The target is a DUF697 domain-containing protein from Cyanophyceae, a protein family named for a domain of unknown function; the sequence shown may be only one domain of it. The binder is a small helical protein of 79 residues. Structures and outcomes alike are a prediction model's reading of the interface, not laboratory findings.

Target sequence: MAEVEAVARGLAELDEDDLTAQLGAVSQYVEANPEEVSVNSIEDIPVPRGAFDDLFKAGLNVFTSISPKAYNVLCSPIGGKGELAAELDKLMSAKTTEAAAKMTGLLTPVLVGSLGLPQSVAVVVGSLIVKKAAKGTSDYVCENWKANLSSAASSAESPHATESSANG
Starting binder: NHVSSPAERAMYEKMLPAQQMIFRQALIVILSPGLSDRERREEAEWSLARLRRKGASDEIIDFSRQRFERAIEEAARRR

Here is the predicted structure of the unmutated complex.
Amino acid sequence: MAEVEAVARGLAELDEDDLTAQLGAVSQYVEANPEEVSVNSIEDIPVPRGAFDDLFKAGLNVFTSISPKAYNVLCSPIGGKGELAAELDKLMSAKTTEAAAKMTGLLTPVLVGSLGLPQSVAVVVGSLIVKKAAKGTSDYVCENWKANLSSAASSAESPHATESSANG
Amino acid sequence: NHVSSPAERAMYEKMLPAQQMIFRQALIVILSPGLSDRERREEAEWSLARLRRKGASDEIIDFSRQRFERAIEEAARRR
């Protein structure tokens, strides 16, 4: 738990695009090395300049596969996680990277336990969920998260390519 | 690996966690096999830009640049 929060502190300071590429890199590494990746080593799984766009696309695919399932576990009335959701709302109101790291620390065990994710993948996915929810306009994590699920379906391109294409 | 002297460690310890992560990952890529000198320099400049975006001071950027240049020279000697 403390190790997860320490890693989450670094992840919380990354911007969303870097975090997405990191998710791609971590997911591919864990697939190739299922016994060797601990939470402490994900910071050393590199995102090289030449691979950034491919890793971003891979991370986005992983995230869009996982985030709706995680939402159903945490935010669905049937899921039964209302006390956790209330704690996340309280932390989100602080609007600090320290609070974001604590939110990720609370989410990670649920992602591991309920979805069976490797812990290294779960901490990066959790960091992305938190970062995206914090950009929303609602005081409720689950409302911001729900809105993000709708938007994510239409934005499956590299941010570099998307910016260039959008202006053309 | 990433730092070898007390002065270098002191500079690394001044970095924020995200800056430390970018710095370490850059060194791993720059020192990896199979890259040309040009590719290693491109990685270094890209990583310095990422450090700047994450609020790295001029002091931290100068330190990181010097360390990356040393890593590029080390990679060349390994060839």

The site has two parts. One runs from Arg9 to Gln22 of the target and is rich in acid: Glu13, Asp15 and Asp18 surround the greasy Leu11 and Leu14. The other runs from Ile42 to Phe52, where acidic Glu43 and Asp44 lead into a loop with Pro46, Val47 and Pro48, followed by basic Arg49. The starting binder covers both with its helices 2 and 3. Its Arg24 pairs with Glu43 and Asp44, its Arg50 with Asp18, and its Glu42 with Arg49, while its Trp46 lies against Pro48, Arg49 and Phe52.

The first variant carries the swap E43Y, on helix 3 of the binder. It ranks far lower than the starting design, which stays the running best. Glu43 of the binder rests on the target's Pro48 and hydrogen-bonds to the backbone of Arg49. The model gives Tyr43 no reliable placement, but tyrosine lacks glutamate's negative charge, a likely loss beside a basic arginine.

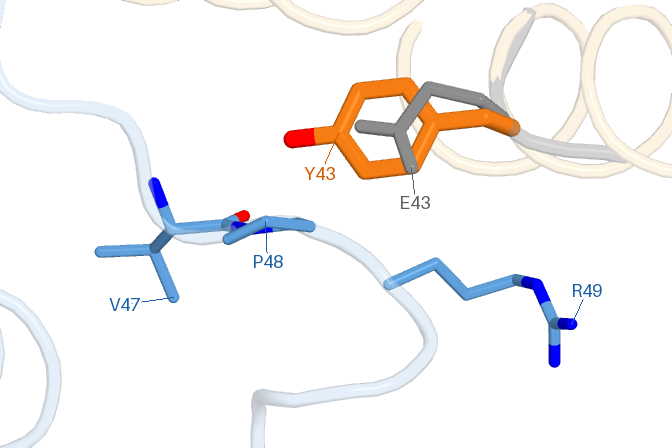
E43Y laid onto the earlier design's pose, with the old side chain in gray, the new one in orange and the target's Val47, Pro48 and Arg49 in blue. Only one of the repeated predictions is pictured each time, with dashes for its possible hydrogen bonds; some don't hold up in repeat predictions, and the text doesn't count them.

Next come W46F, on helix 3, and E59D, on helix 4. Together they are predicted to destabilize the complex strongly, and neither is kept. Trp46 covers the target's Pro48, Arg49 and Phe52, whereas Glu59 has no steady contact. The model is unsure where either new side chain goes, so the pair cannot be untangled here.

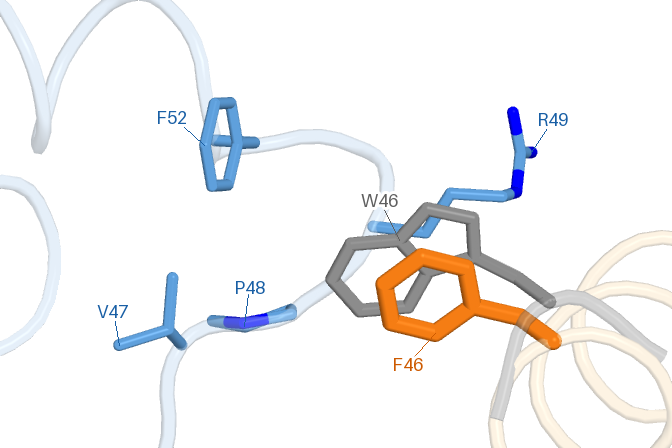
W46F beside the target's Val47, Pro48, Arg49 and Phe52.

Another variant joins L16F, in the loop before helix 2, to E43R. The modelled interface deteriorates badly, and the running best is unchanged. Leu16 had only a marginal touch on the target's Glu13. Neither new residue is placed with confidence, though Arg43 would bring positive charge towards the target's Arg49, a plausible source of repulsion.

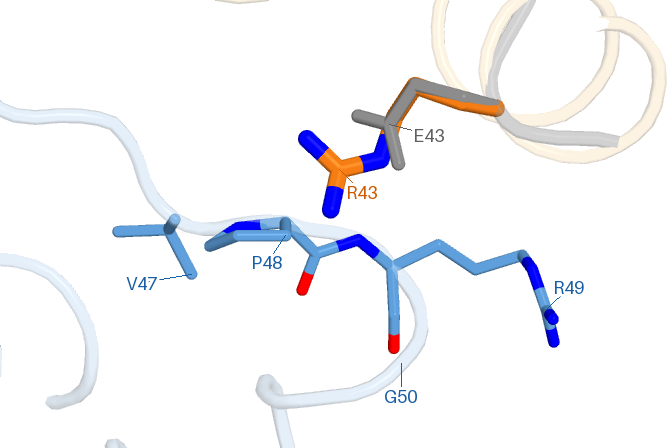
E43R laid onto the earlier design's pose, near the target's Val47, Pro48, Arg49 and Gly50.

W46F is then tried by itself. The variant ranks lower, so Trp46 remains. With no other edit present, the drop belongs to this swap. Phenylalanine is aromatic too, but smaller, and it probably covers less of the surface formed by the target's Pro48, Arg49 and Phe52; its actual position is uncertain.

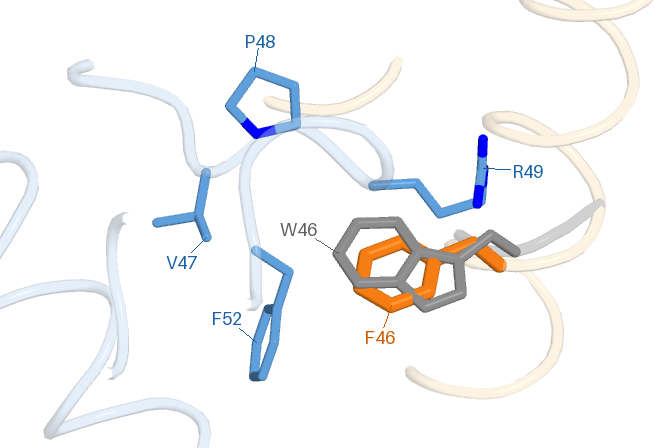
W46F as a single swap, with the target's Val47, Pro48, Arg49 and Phe52.

I28L, on helix 2, exchanges one greasy side chain for another of equal size. It is predicted to destabilize the complex, and the running best keeps Ile28. That residue lies against the target's Asp44 and Pro46. Leu28 has no dependable modelled position, so the contacts offer no explanation.

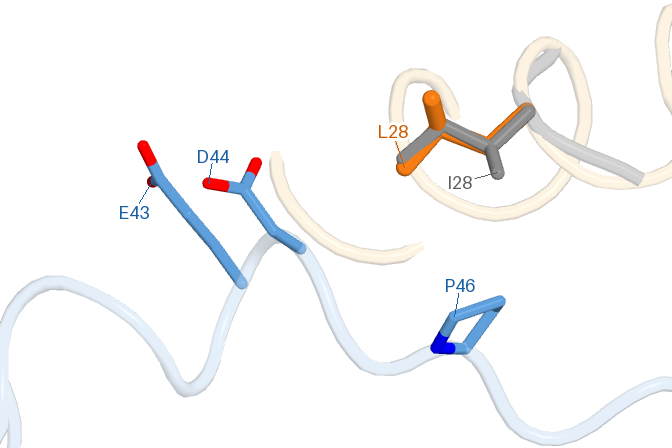
I28L near the target's Glu43, Asp44 and Pro46.

I28L returns with Q25R, also on helix 2, and K54R, on helix 3. This variant ranks level with the running best and is not carried forward. Gln25 had hydrogen bonds to the target's Gln22 and to the backbone of Glu43, Ile45 and Val47; Arg25 keeps only the one to Gln22 and now rests on Leu14. Leu28 keeps both of isoleucine's contacts. Lys54 loses its bond to the backbone of Glu13, and Arg54 merely grazes Glu13 and Asp15. The whole pose shifts, so the even result cannot be assigned to any one swap.

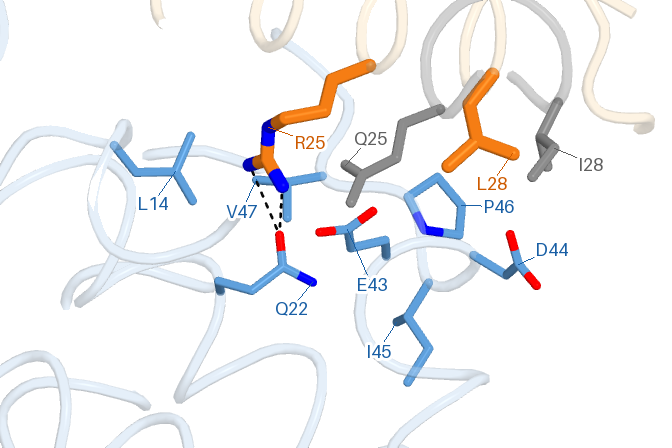
Q25R and I28L among the target's Leu14, Gln22, Glu43, Asp44, Ile45, Pro46 and Val47.

L16N now accompanies W46F. The modelled interface deteriorates, and both swaps are dropped. Neither new side chain has a trustworthy placement. The result resembles that of W46F alone, so the loss of tryptophan may account for it, with no visible help from Asn16.

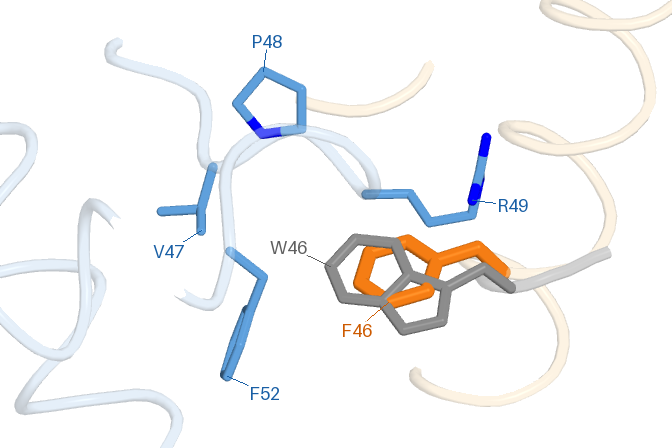
W46F, from the variant that also carries L16N, beside the target's Val47, Pro48, Arg49 and Phe52.

Three swaps arrive together: L16R in the loop, R41D on helix 3 and Q66E on helix 4. The variant ranks far higher and becomes the running best. Arg16 forms a salt bridge with the target's Glu13, where Leu16 had little hold; opposite charges suit each other there. Positions 41 and 66 have no steady contact before or after. Arg16 is thus the visible change at the interface, but the gain is shared by all three swaps.

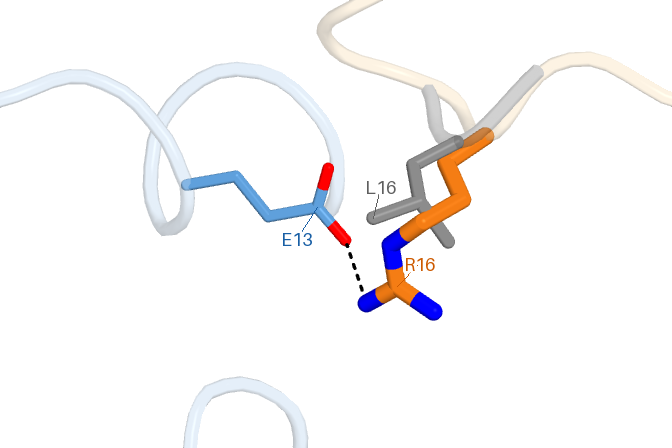
L16R facing the target's Glu13.

On that design, R24K on helix 2 is paired with I72M on helix 4. The modelled interface improves, and both swaps are carried forward. Arg24 was paired with the target's Asp44 alone; Lys24 keeps a positive charge and reaches both Glu43 and Asp44. Position 72 touches nothing steadily. The extra pairing may help, but no variant separates the two swaps.

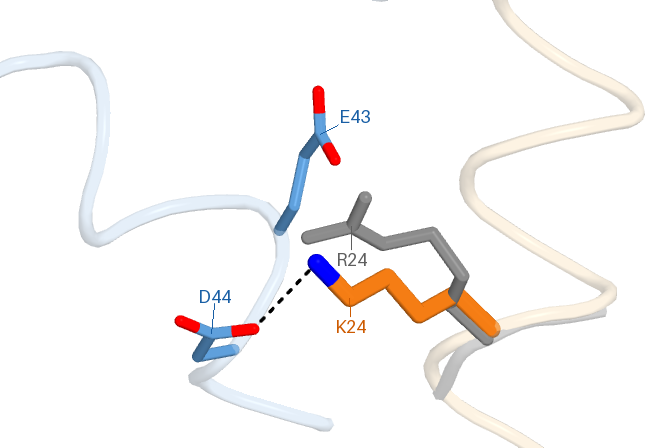
R24K with the target's Glu43 and Asp44.

K54Y, on helix 3, is a single swap. It is predicted to stabilize the complex further, and it joins the running best. Lys54 bonded to the backbone of the target's Glu13 and rested on Leu14. Tyr54 lies against Leu14 and Asp18 and hydrogen-bonds to Asp15, through both side chain and backbone, and to Asp18. A ring with a polar hydroxyl plausibly suits this mix of greasy and acidic neighbors. The binder's Arg53 also gains a salt bridge with Asp18.

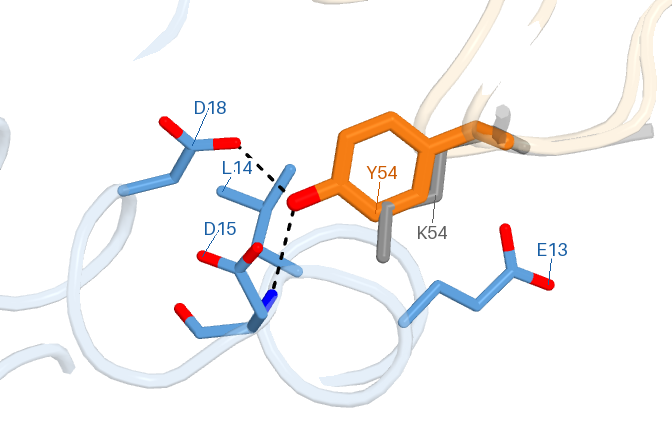
K54Y among the target's Glu13, Leu14, Asp15 and Asp18.

R50Y, also on helix 3, is tested alone. The variant ranks far lower, and Arg50 stays. Tyr50 still hydrogen-bonds to the target's Asp18 and rests on it, but the salt bridge is gone. Losing a positive charge opposite an acid is the likely cost. The binder's Glu42 and Glu43 also lose their packing on Arg49 and Pro48.

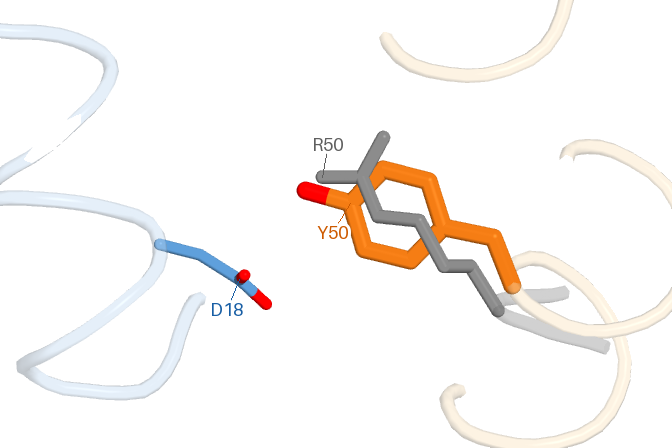
R50Y facing the target's Asp18.

E42L and E43L replace two neighboring acids on helix 3. Together they are predicted to destabilize the complex severely, and neither is kept. Glu42 had a salt bridge with the target's Arg49, and Glu43 a hydrogen bond to that residue's backbone. Both leucines only brush Arg49, probably because they have no charge or polar group to offer it.

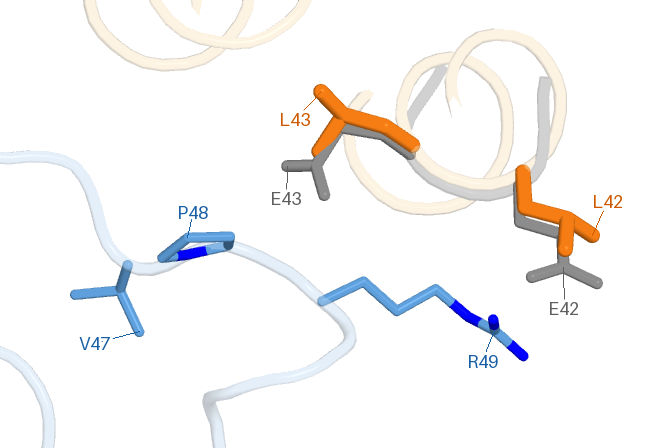
E42L and E43L near the target's Val47, Pro48 and Arg49.

A18L, on helix 2, is combined with E43R. The modelled interface deteriorates sharply, and the running best stands. Ala18 is small, rests on the target's Glu13 and Leu14, and hydrogen-bonds to Glu13 through its own backbone. The model places neither replacement reliably. Arg43 again puts like charge near Arg49, but the share due to Leu18 is unknown.

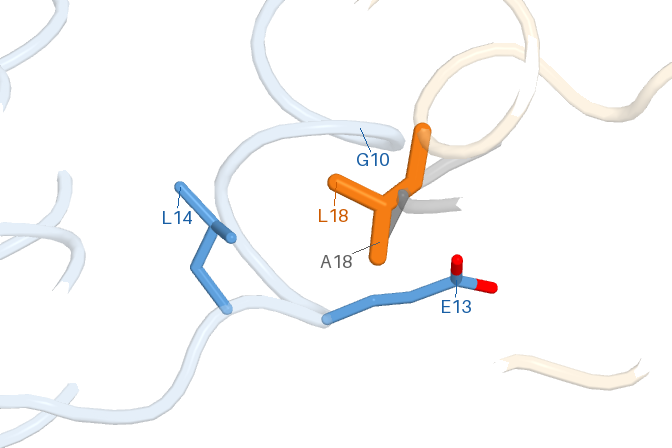
A18L beside the target's Gly10, Glu13 and Leu14.

Y54E changes only position 54. The variant ranks lower, so Tyr54 is retained. Its contacts with the target's Leu14, Asp15 and Asp18 shrink to faint touches by Glu54 on Glu13, Leu14 and Asp15. A negative side chain among acids probably meets repulsion.

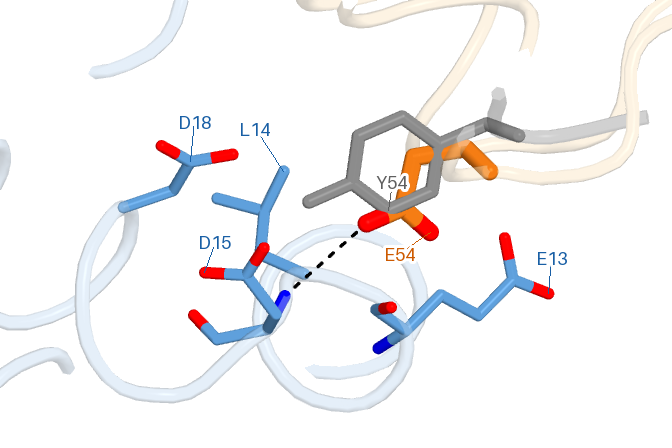
Y54E among the target's Glu13, Leu14, Asp15 and Asp18.

A18V and Q25R, on helix 2, are joined by R53M on helix 3. This combination ranks far lower and is set aside. Val18 keeps alanine's contacts. Arg25 loses a hydrogen bond to the backbone of the target's Ile45 and its packing on Glu43, while Met53, being uncharged, cannot keep the salt bridge with Asp18. Either loss could matter; the variant does not say which dominates.

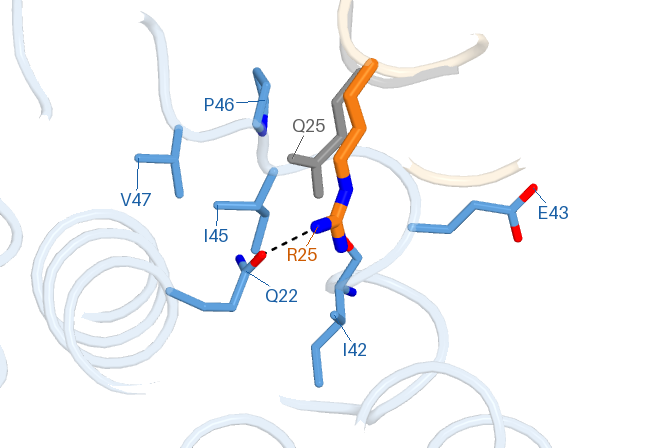
Q25R near the target's Gln22, Ile42, Glu43, Ile45, Pro46 and Val47.

A18R and K24R, on helix 2, come with Y54F on helix 3. The complex is predicted to be strongly destabilized, and the running best is unchanged. Arg18 still contacts the target's Glu13 and Leu14, and Arg24 pairs with both Glu43 and Asp44. Phe54, however, only grazes Asp18: without the hydroxyl, tyrosine's hydrogen bonds disappear. That is a reasonable suspect, though not an isolated one.

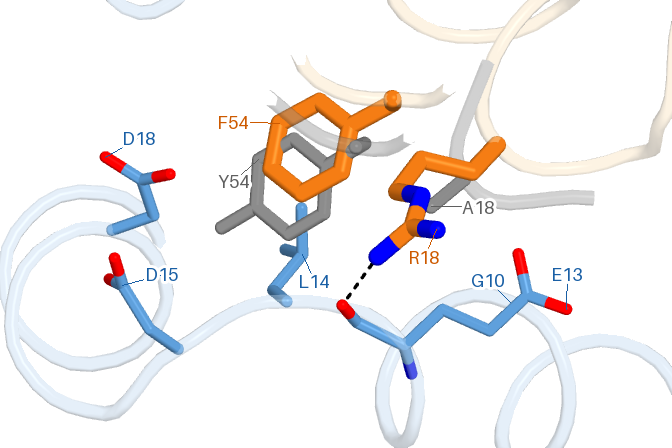
A18R and Y54F with the target's Gly10, Glu13, Leu14, Asp15 and Asp18.

The overall best is therefore the variant completed by K54Y, which also carries L16R, R24K, R41D, Q66E and I72M. It ranks far higher than the starting design, and its modelled interface is confident.

Final binder: NHVSSPAERAMYEKMRPAQQMIFKQALIVILSPGLSDRERDEEAEWSLARLRRYGASDEIIDFSRERFERAMEEAARRR

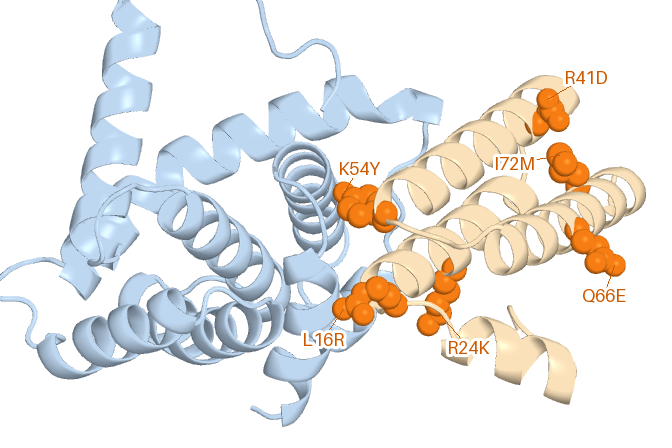
The whole final complex, with the target in pale blue, the binder in pale orange and the side chains that differ from the start as orange spheres.

The predictions favor a binder that answers this target's charges in kind. Against the acidic stretch, position 50 wants arginine: tyrosine alone costs a great deal there. Positive residues at 16, 24 and 53 fit the same pattern, less certainly, since their swaps always came in company; at 24, lysine and arginine both find acidic partners. Position 54 favors tyrosine over lysine or glutamate, and its hydroxyl probably matters. Near the target's Arg49, positions 42 and 43 want glutamate. Every replacement tried at 43 did badly, tyrosine even by itself. Position 46 wants the broad ring of tryptophan, and 28 prefers isoleucine to leucine for reasons the contacts leave open. Alanine at 18 and glutamine at 25 are sensible to keep, though their replacements were never tested alone. What to avoid is positive or greasy side chains beside Arg49, negative ones among Glu13, Asp15 and Asp18, and the loss of a charge that already has a partner.